Side chains at the interface of a minibinder for serine acetyltransferase

The target was serine acetyltransferase.

Target sequence: MLEEVRVAREKDPALRGVSGLEVLFYPGIWAIWSYRLAHRLHRRRIPLLPRAISQVVRMLTGIEIHPGAVIGRRCFIDHGMGVVIGETAVVGDDVMLYHGTTLGSKGWWTDGDRLDKRHPTIGDRVVVGTGASILGPVVVGHDSVVGAHALVLQDIPAHSVVRAAKSDISAQIGKLTDEQIMEYCI

Starting binder: TILIIIVEKIIKILKDIKRYIKKESEENDDDDDDDEEEDKEVIEILDVFLKIAKILLKILKKLE

This is the structural model for those sequences.
Amino acid sequence: MLEEVRVAREKDPALRGVSGLEVLFYPGIWAIWSYRLAHRLHRRRIPLLPRAISQVVRMLTGIEIHPGAVIGRRCFIDHGMGVVIGETAVVGDDVMLYHGTTLGSKGWWTDGDRLDKRHPTIGDRVVVGTGASILGPVVVGHDSVVGAHALVLQDIPAHSVVRAAKSDISAQIGKLTDEQIMEYCI
Amino acid sequence: TILIIIVEKIIKILKDIKRYIKKESEENDDDDDDDEEEDKEVIEILDVFLKIAKILLKILKKLE
């Protein structure tokens, strides 16, 4: 418990030199603590309650952690809205996740594989940038950084940096019609 | 009000879960270090949740 508070103060410059009470407003701490409870009940095979806890916490924090996920010590979730951590995900120690990150599967079309590992494994001390998606039973090696909005569909070696593709920028040729604006935005 | 009732129910549920975790820990004497430490952590978390819920209940009752 104190480890999560300590990590929050260490990882967020806004908490350094400020009252420890502000850490209580951090949704990532609430999500992790609630997950620890739900995970323990899930391991005890309590029906319904672990999933109910997870869904109530999602409503309150915007963070969805399946009770079956295995999350190591000192995991910090910053901002948190839009984070999804799936049932078979494994997250190491000292991992940082920014808002909008997904540790998900690629799809449910696989027949007969209900026991399969289908969510990522995240090594120790990995940082997952805002909006990144890591999908499938891939492994992100320890001490890696997954950049903002990166899409990871394969194993990543330890000590890697993953960057998203840069935007293409082009000048308009003449005035855009309403239909063209809709095409770009929808 | 409805909020006081909800918070009272949350406190009751948290107490029941805490009692359950403590009973299971006492009945399972094989002292797996990982399970024992996990149970201690969950109990600490439940104690924090209970403290916060009780403070919230106290505030809600004063606002009435």

All the structures described here came from modelling, and every effect on binding was predicted from those modelled interfaces rather than measured.

The first round made the change V48I, in the binder's second helix. On this prediction, V48I would make binding about the same as in the starting design. Valine had rested against the target's M1, while isoleucine lay against its W33. One hydrophobic contact replaced another, which may be why the extra carbon brought no clear benefit. The starting design remained the current lead.

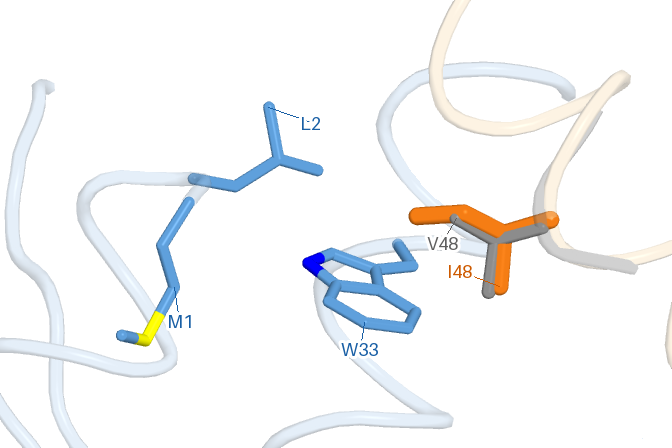
V48I is shown near the target's M1, L2 and W33, with the old side chain in gray, the new one in orange and target residues in blue. Throughout, dashed lines are the polar contacts of just the one model drawn; the text follows the consensus of the predictions, so the two can differ.

The second round tried E24D/F49Y, one change in each helix. Of the two designs, the better predicted binder was the variant. Phenylalanine had sat against the target's W30, W33 and S34. Tyrosine kept the tryptophan contacts and added hydrogen bonds to the backbone of W30 and to both the backbone and side chain of S34. A ring tipped with a hydroxyl suits such a site, where aromatic surfaces lie beside polar groups.

At binder position 24, glutamate had formed a salt bridge with the target's R44. The shorter aspartate kept it, packed against that arginine and also paired with R40, although the binder's D35 lost its own bridge to R40. Either change could have supplied the gain, and both went into the current lead.

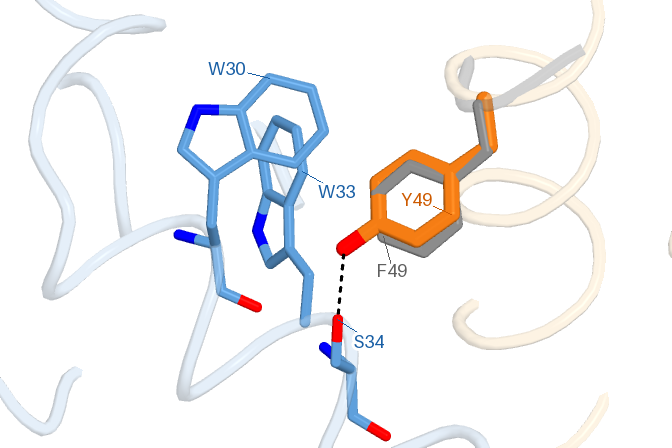
F49Y is shown with the target's W30, W33 and S34.

Next came T1S, at the binder's amino terminus. The calculation gave tighter binding to the target. Neither threonine nor serine made a lasting contact from this loop position, so the contacts do not explain the result. S1 was carried forward.

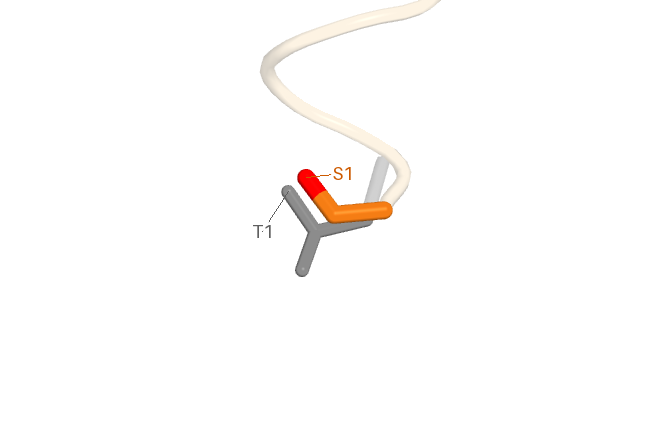
T1S is shown with no target residue near enough to be drawn.

The fourth round introduced D35E in the second helix, and what came out was essentially no shift in predicted binding. Aspartate and glutamate both formed a salt bridge with the target's R43, suggesting that either length could deliver the charge. A hydrogen bond also appeared between the binder's E41 and the backbone of the target's M1, without evident benefit. The current lead stayed as it was.

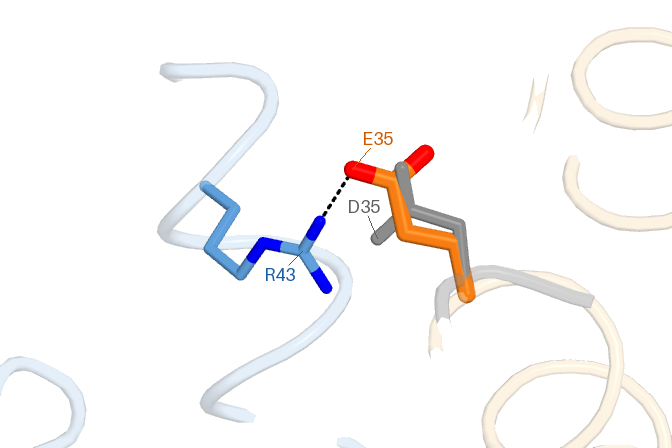
D35E is shown with the target's R43.

In the fifth round, the variant I17L/D35E was predicted to roughly preserve affinity. In the first helix, isoleucine had touched the target's L41 and L49, whereas leucine touched only L41. E35 again paired with R43. Since D35E alone had made little difference, the lost contact with the target's L49 appeared to cost little. Neither change was kept.

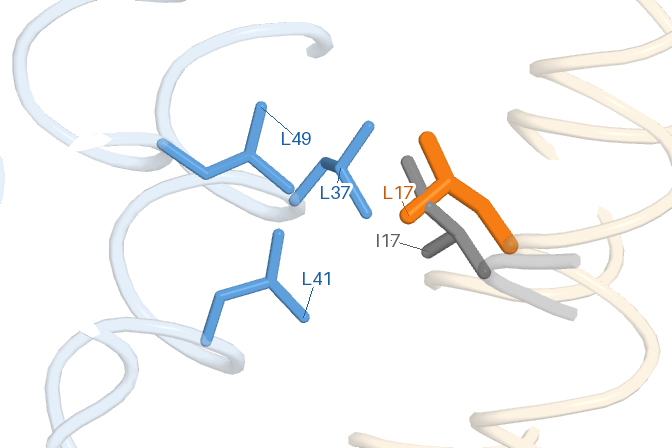
I17L is shown with the target's L37, L41 and L49.

The sixth round combined D31L/D35E. On this prediction, the pair would make binding stronger. D31, in the loop between the binder's helices, had no stable contact, and leucine there only grazed the target's R40 and R44. E35 held the bridge to R43. Elsewhere, the binder's Y20 came to rest on R44 and its I21 on the target's L41, while its E38 lost a bridge to R43.

Because D35E alone had been neutral, the gain pointed to D31L, at least in the company of E35. Taking a charge out of a very acidic stretch may have let the first helix settle more closely against the target. This variant became the current lead.

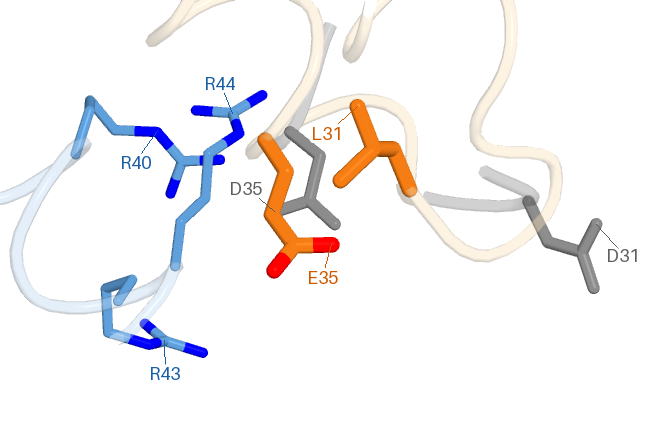
D31L/D35E is shown with the target's R40, R43 and R44.

The seventh round set I17M/Y49F against the current lead, and the better predicted binder was the current lead. Methionine kept the contact with the target's L49 but exchanged L41 for L37. Phenylalanine still lay on W30 and W33 but, lacking a hydroxyl, made none of tyrosine's hydrogen bonds. The binder's Y20, I21 and E38 also lost packing, while its D24, E38 and E41 gained salt bridges. The missing hydrogen bonds were a plausible cause, though the methionine could have contributed. Both changes were dropped.

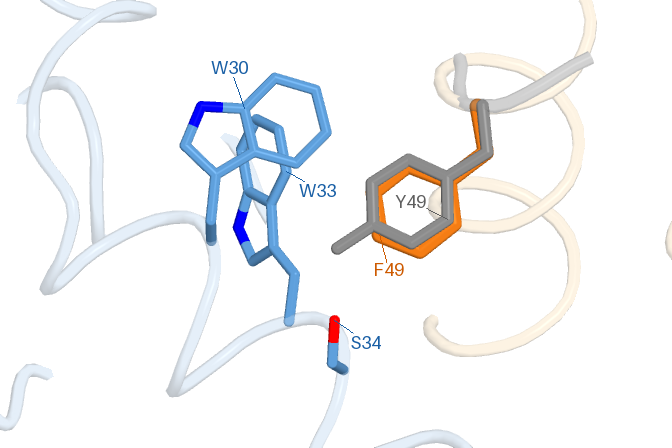
Y49F is shown with the target's W30, W33 and S34.

For the eighth round's change, D39E in the second helix, the computed result was weaker binding. Aspartate had bridged the target's R40 and R44, but glutamate reached only R40. The binder's E38 lost its hold on R40 and paired with R43, and Y20 came off R44. New contacts from the binder's I21 and D24 to R40 did not make up for this. With the charge unchanged, the likely issue was geometry: the shorter side chain seemed to place its carboxylate where both arginines could use it. D39 stayed.

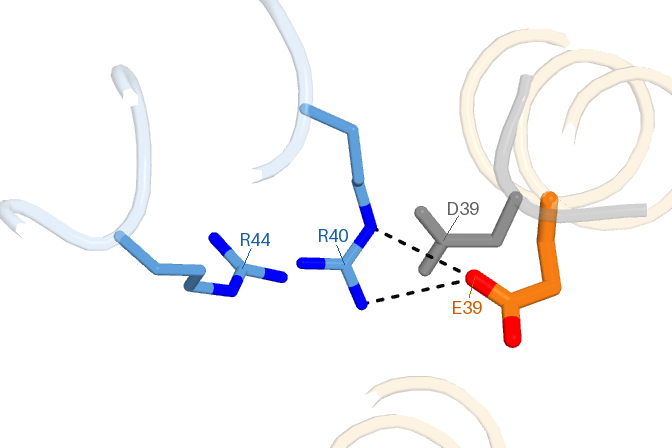
D39E is shown with the target's R40 and R44.

The ninth round introduced Y49K, and what followed was a large decline in predicted binding. Lysine still touched the target's W30 and hydrogen-bonded to S34, but the W33 contact and the backbone hydrogen bonds were gone. Farther along the interface, contacts shifted much as they had with D39E. A flexible, charged chain was probably a poor substitute for a flat ring against tryptophans, even with a hydrogen bond to offer. The current lead kept its tyrosine.

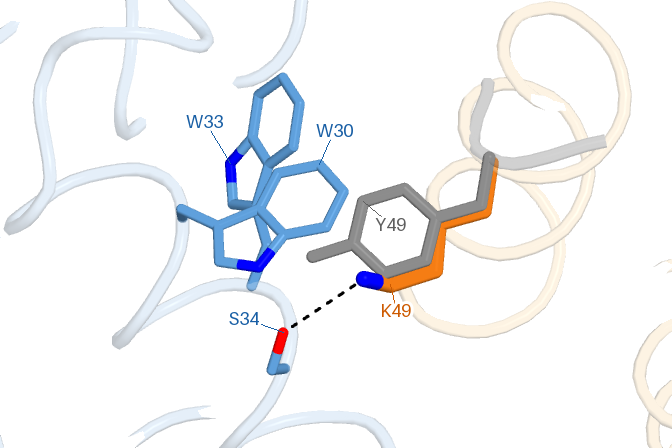
Y49K is shown with the target's W30, W33 and S34.

The tenth round's variant, L46I, was classed in the modelling as leaving affinity about the same. Both side chains, on the binder's second helix, sat against the target's L37. That contact apparently needed hydrophobic bulk without much regard to where the chain branched. The leucine was retained.

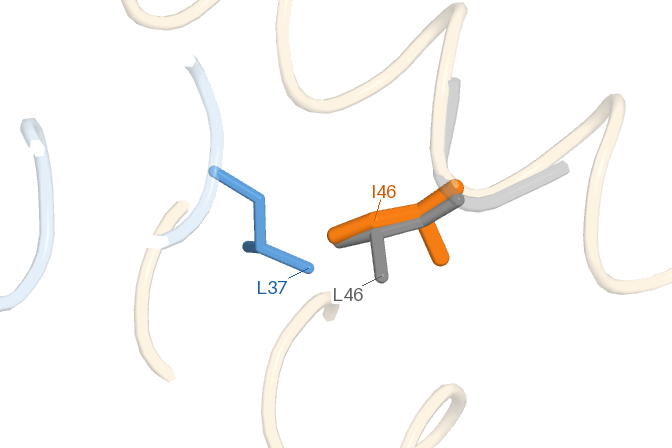
L46I is shown with the target's L37.

The eleventh round tried D39Q/Y49F. On this prediction, the pair would make binding far weaker. Uncharged glutamine only brushed the target's R40, where aspartate had formed salt bridges with R40 and R44. Phenylalanine packed against W30, W33 and S34 but made no hydrogen bonds. The binder's E38 and V42 also lost packing on R40, and its I21 left L41. Polar anchors had gone from both ends of the interface, so the loss could not be assigned to either change alone. Neither was kept.

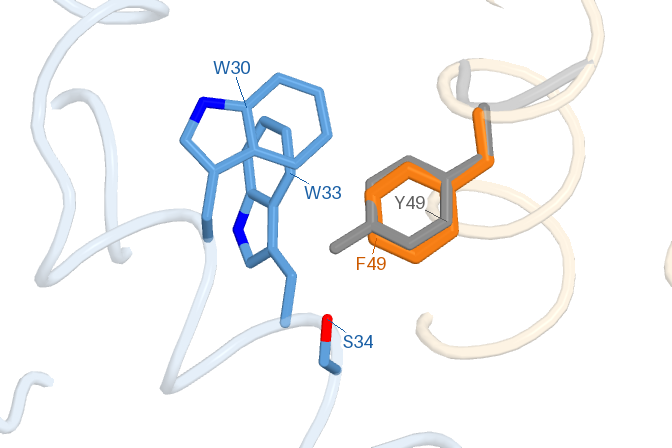
Y49F is shown with the target's W30, W33 and S34.

The twelfth round compared Y20Q/D39E with the current lead, and the current lead was by far the better predicted binder. The first helix's Y20 had spread across the target's L41, R44 and I46, while glutamine found no lasting partner. This time E39 also had no stable contact, and the binder's E35 and E38 lost their bridges to R43 and R40, respectively. The decline exceeded that for D39E alone, suggesting that the broad ring of Y20 mattered, perhaps by holding the neighboring acids in position too. The variant was set aside.

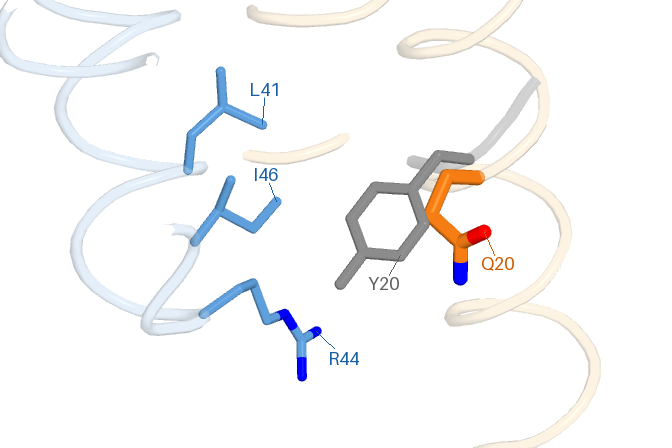
Y20Q is shown with the target's L41, R44 and I46.

In the thirteenth round, I21F/Y49F was computed to bind more weakly. The larger residue at position 21 of the first helix extended its contacts from the target's L41 to R40 and R44. However, the binder's I17 lost L41, and Y20 lost both L41 and R44, as though the new ring had displaced its neighbors. F49 again kept the tryptophans and gave up the hydrogen bonds. Crowding, the missing hydroxyl or both could have been responsible, and the current lead was unchanged.

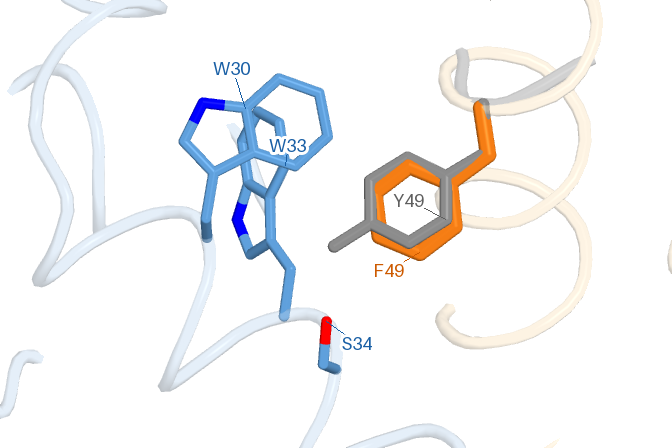
Y49F is shown with the target's W30, W33 and S34.

The fourteenth round brought in E44V/I52A, both in the second helix, with no real shift in predicted binding. The binder's E44 had leaned on the target's L2, and valine leaned on M1 instead. Shortening I52 to alanine removed its contact with W30. These contacts seemed peripheral, although a gain from one change might have hidden a loss from the other. Neither was adopted.

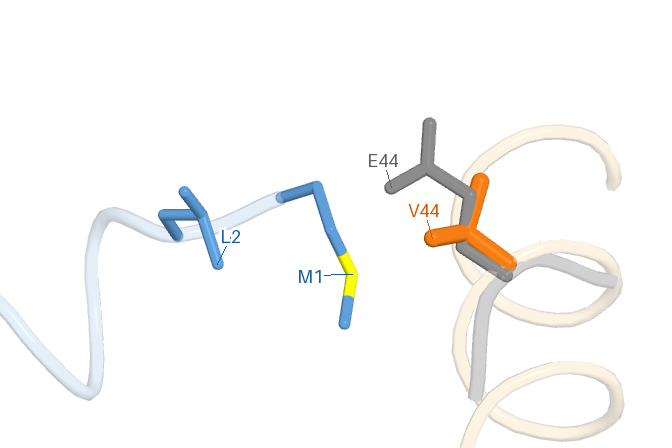
E44V is shown with the target's M1 and L2.

In the fifteenth round, E41P/E44S was predicted to lower affinity. The binder's E41 had sat near the like-charged E4 of the target. Proline removed that pairing but made no steady contact, and serine touched M1 in place of L2. The binder's Y20, I21 and E38 lost their packing on R44, L41 and R40, respectively. Proline lacks the backbone hydrogen that a helix relies on, so a disturbed second helix may have outweighed any relief from repulsion, though serine's part was not separated. Both changes were discarded.

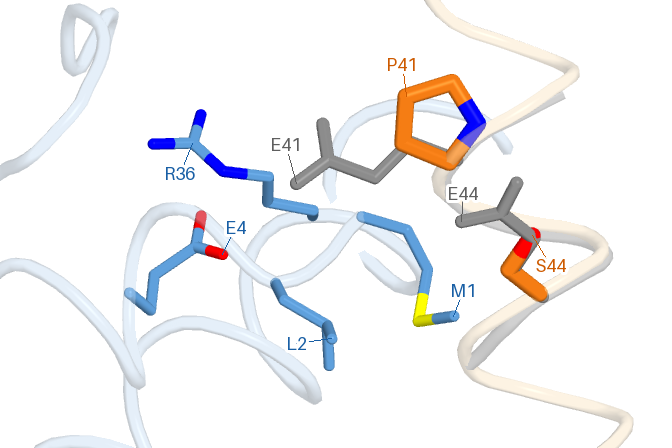
E41P/E44S is shown with the target's M1, L2, E4 and R36.

The sixteenth round tested I45V, also in the second helix. On this prediction, I45V would make binding weaker. Isoleucine had reached the target's L2, W33 and R36, while valine touched only W33. Once more, the binder's Y20 left R44 and its E38 moved from R40 to R43. Valine was probably too small to fill the space among those target side chains, and I45 stayed.

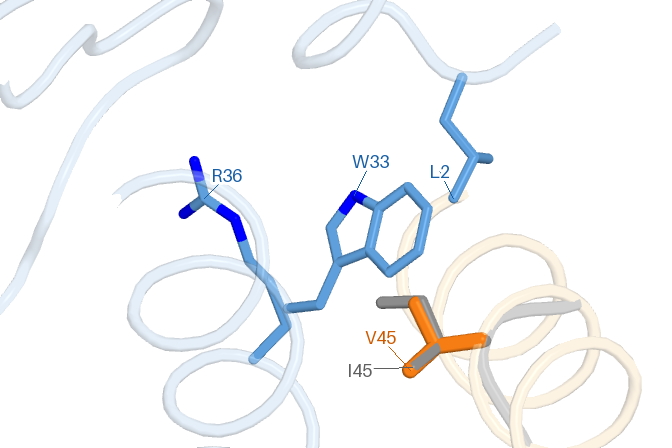
I45V is shown with the target's L2, W33 and R36.

The best design overall was therefore the one from the sixth round, carrying T1S/E24D/D31L/D35E/F49Y. It was predicted to bind far better than the starting design, and its interface was modelled with confidence.

Final binder: SILIIIVEKIIKILKDIKRYIKKDSEENDDLDDDEEEEDKEVIEILDVYLKIAKILLKILKKLE

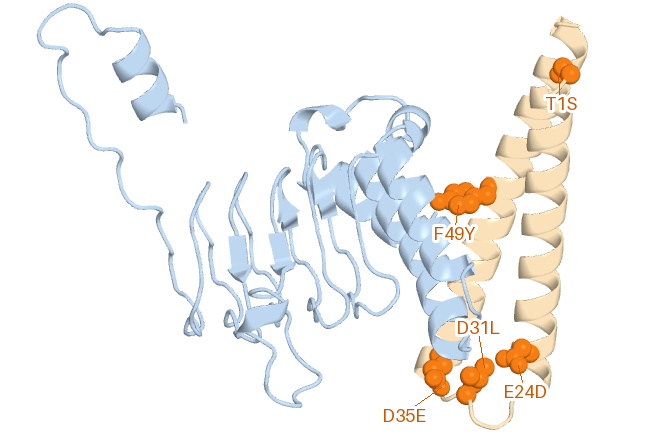
The final complex is shown with the target in pale blue, the binder in pale orange and side chains that differ from the start as orange spheres.

For this target, the predictions favored a hydrophobic face with polar anchors at its ends. At one end, binder position 49 did best as tyrosine, covering the target's W30 and W33 and hydrogen-bonding to S34 and the nearby backbone. Every variant that replaced it fared worse, though phenylalanine was never tested alone. In the middle, binder position 45 preferred isoleucine to valine, and V42 and L46 covered the target's L37. From the first helix, Y20 supplied a broad ring against the target's L41, R44 and I46, supported by I17 and I21.

At the other end, the target's R40, R43 and R44 were met by acids at binder positions 24, 35, 38 and 39. Position 39 favored the short aspartate, while position 35 accepted either acid. In the loop, position 31 did better as leucine than as aspartate, alongside E35. Similar hydrophobic residues were tolerated at binder positions 17, 46 and 48.

The predictions argued against lysine at binder position 49, a longer acid at 39 and a smaller residue at 45. Less directly, they discouraged glutamine at 20 or 39 and proline within the second helix. New salt bridges were no guarantee of progress: they appeared repeatedly in designs predicted to be weaker, usually as packing around the target's R40, L41 and R44 came apart.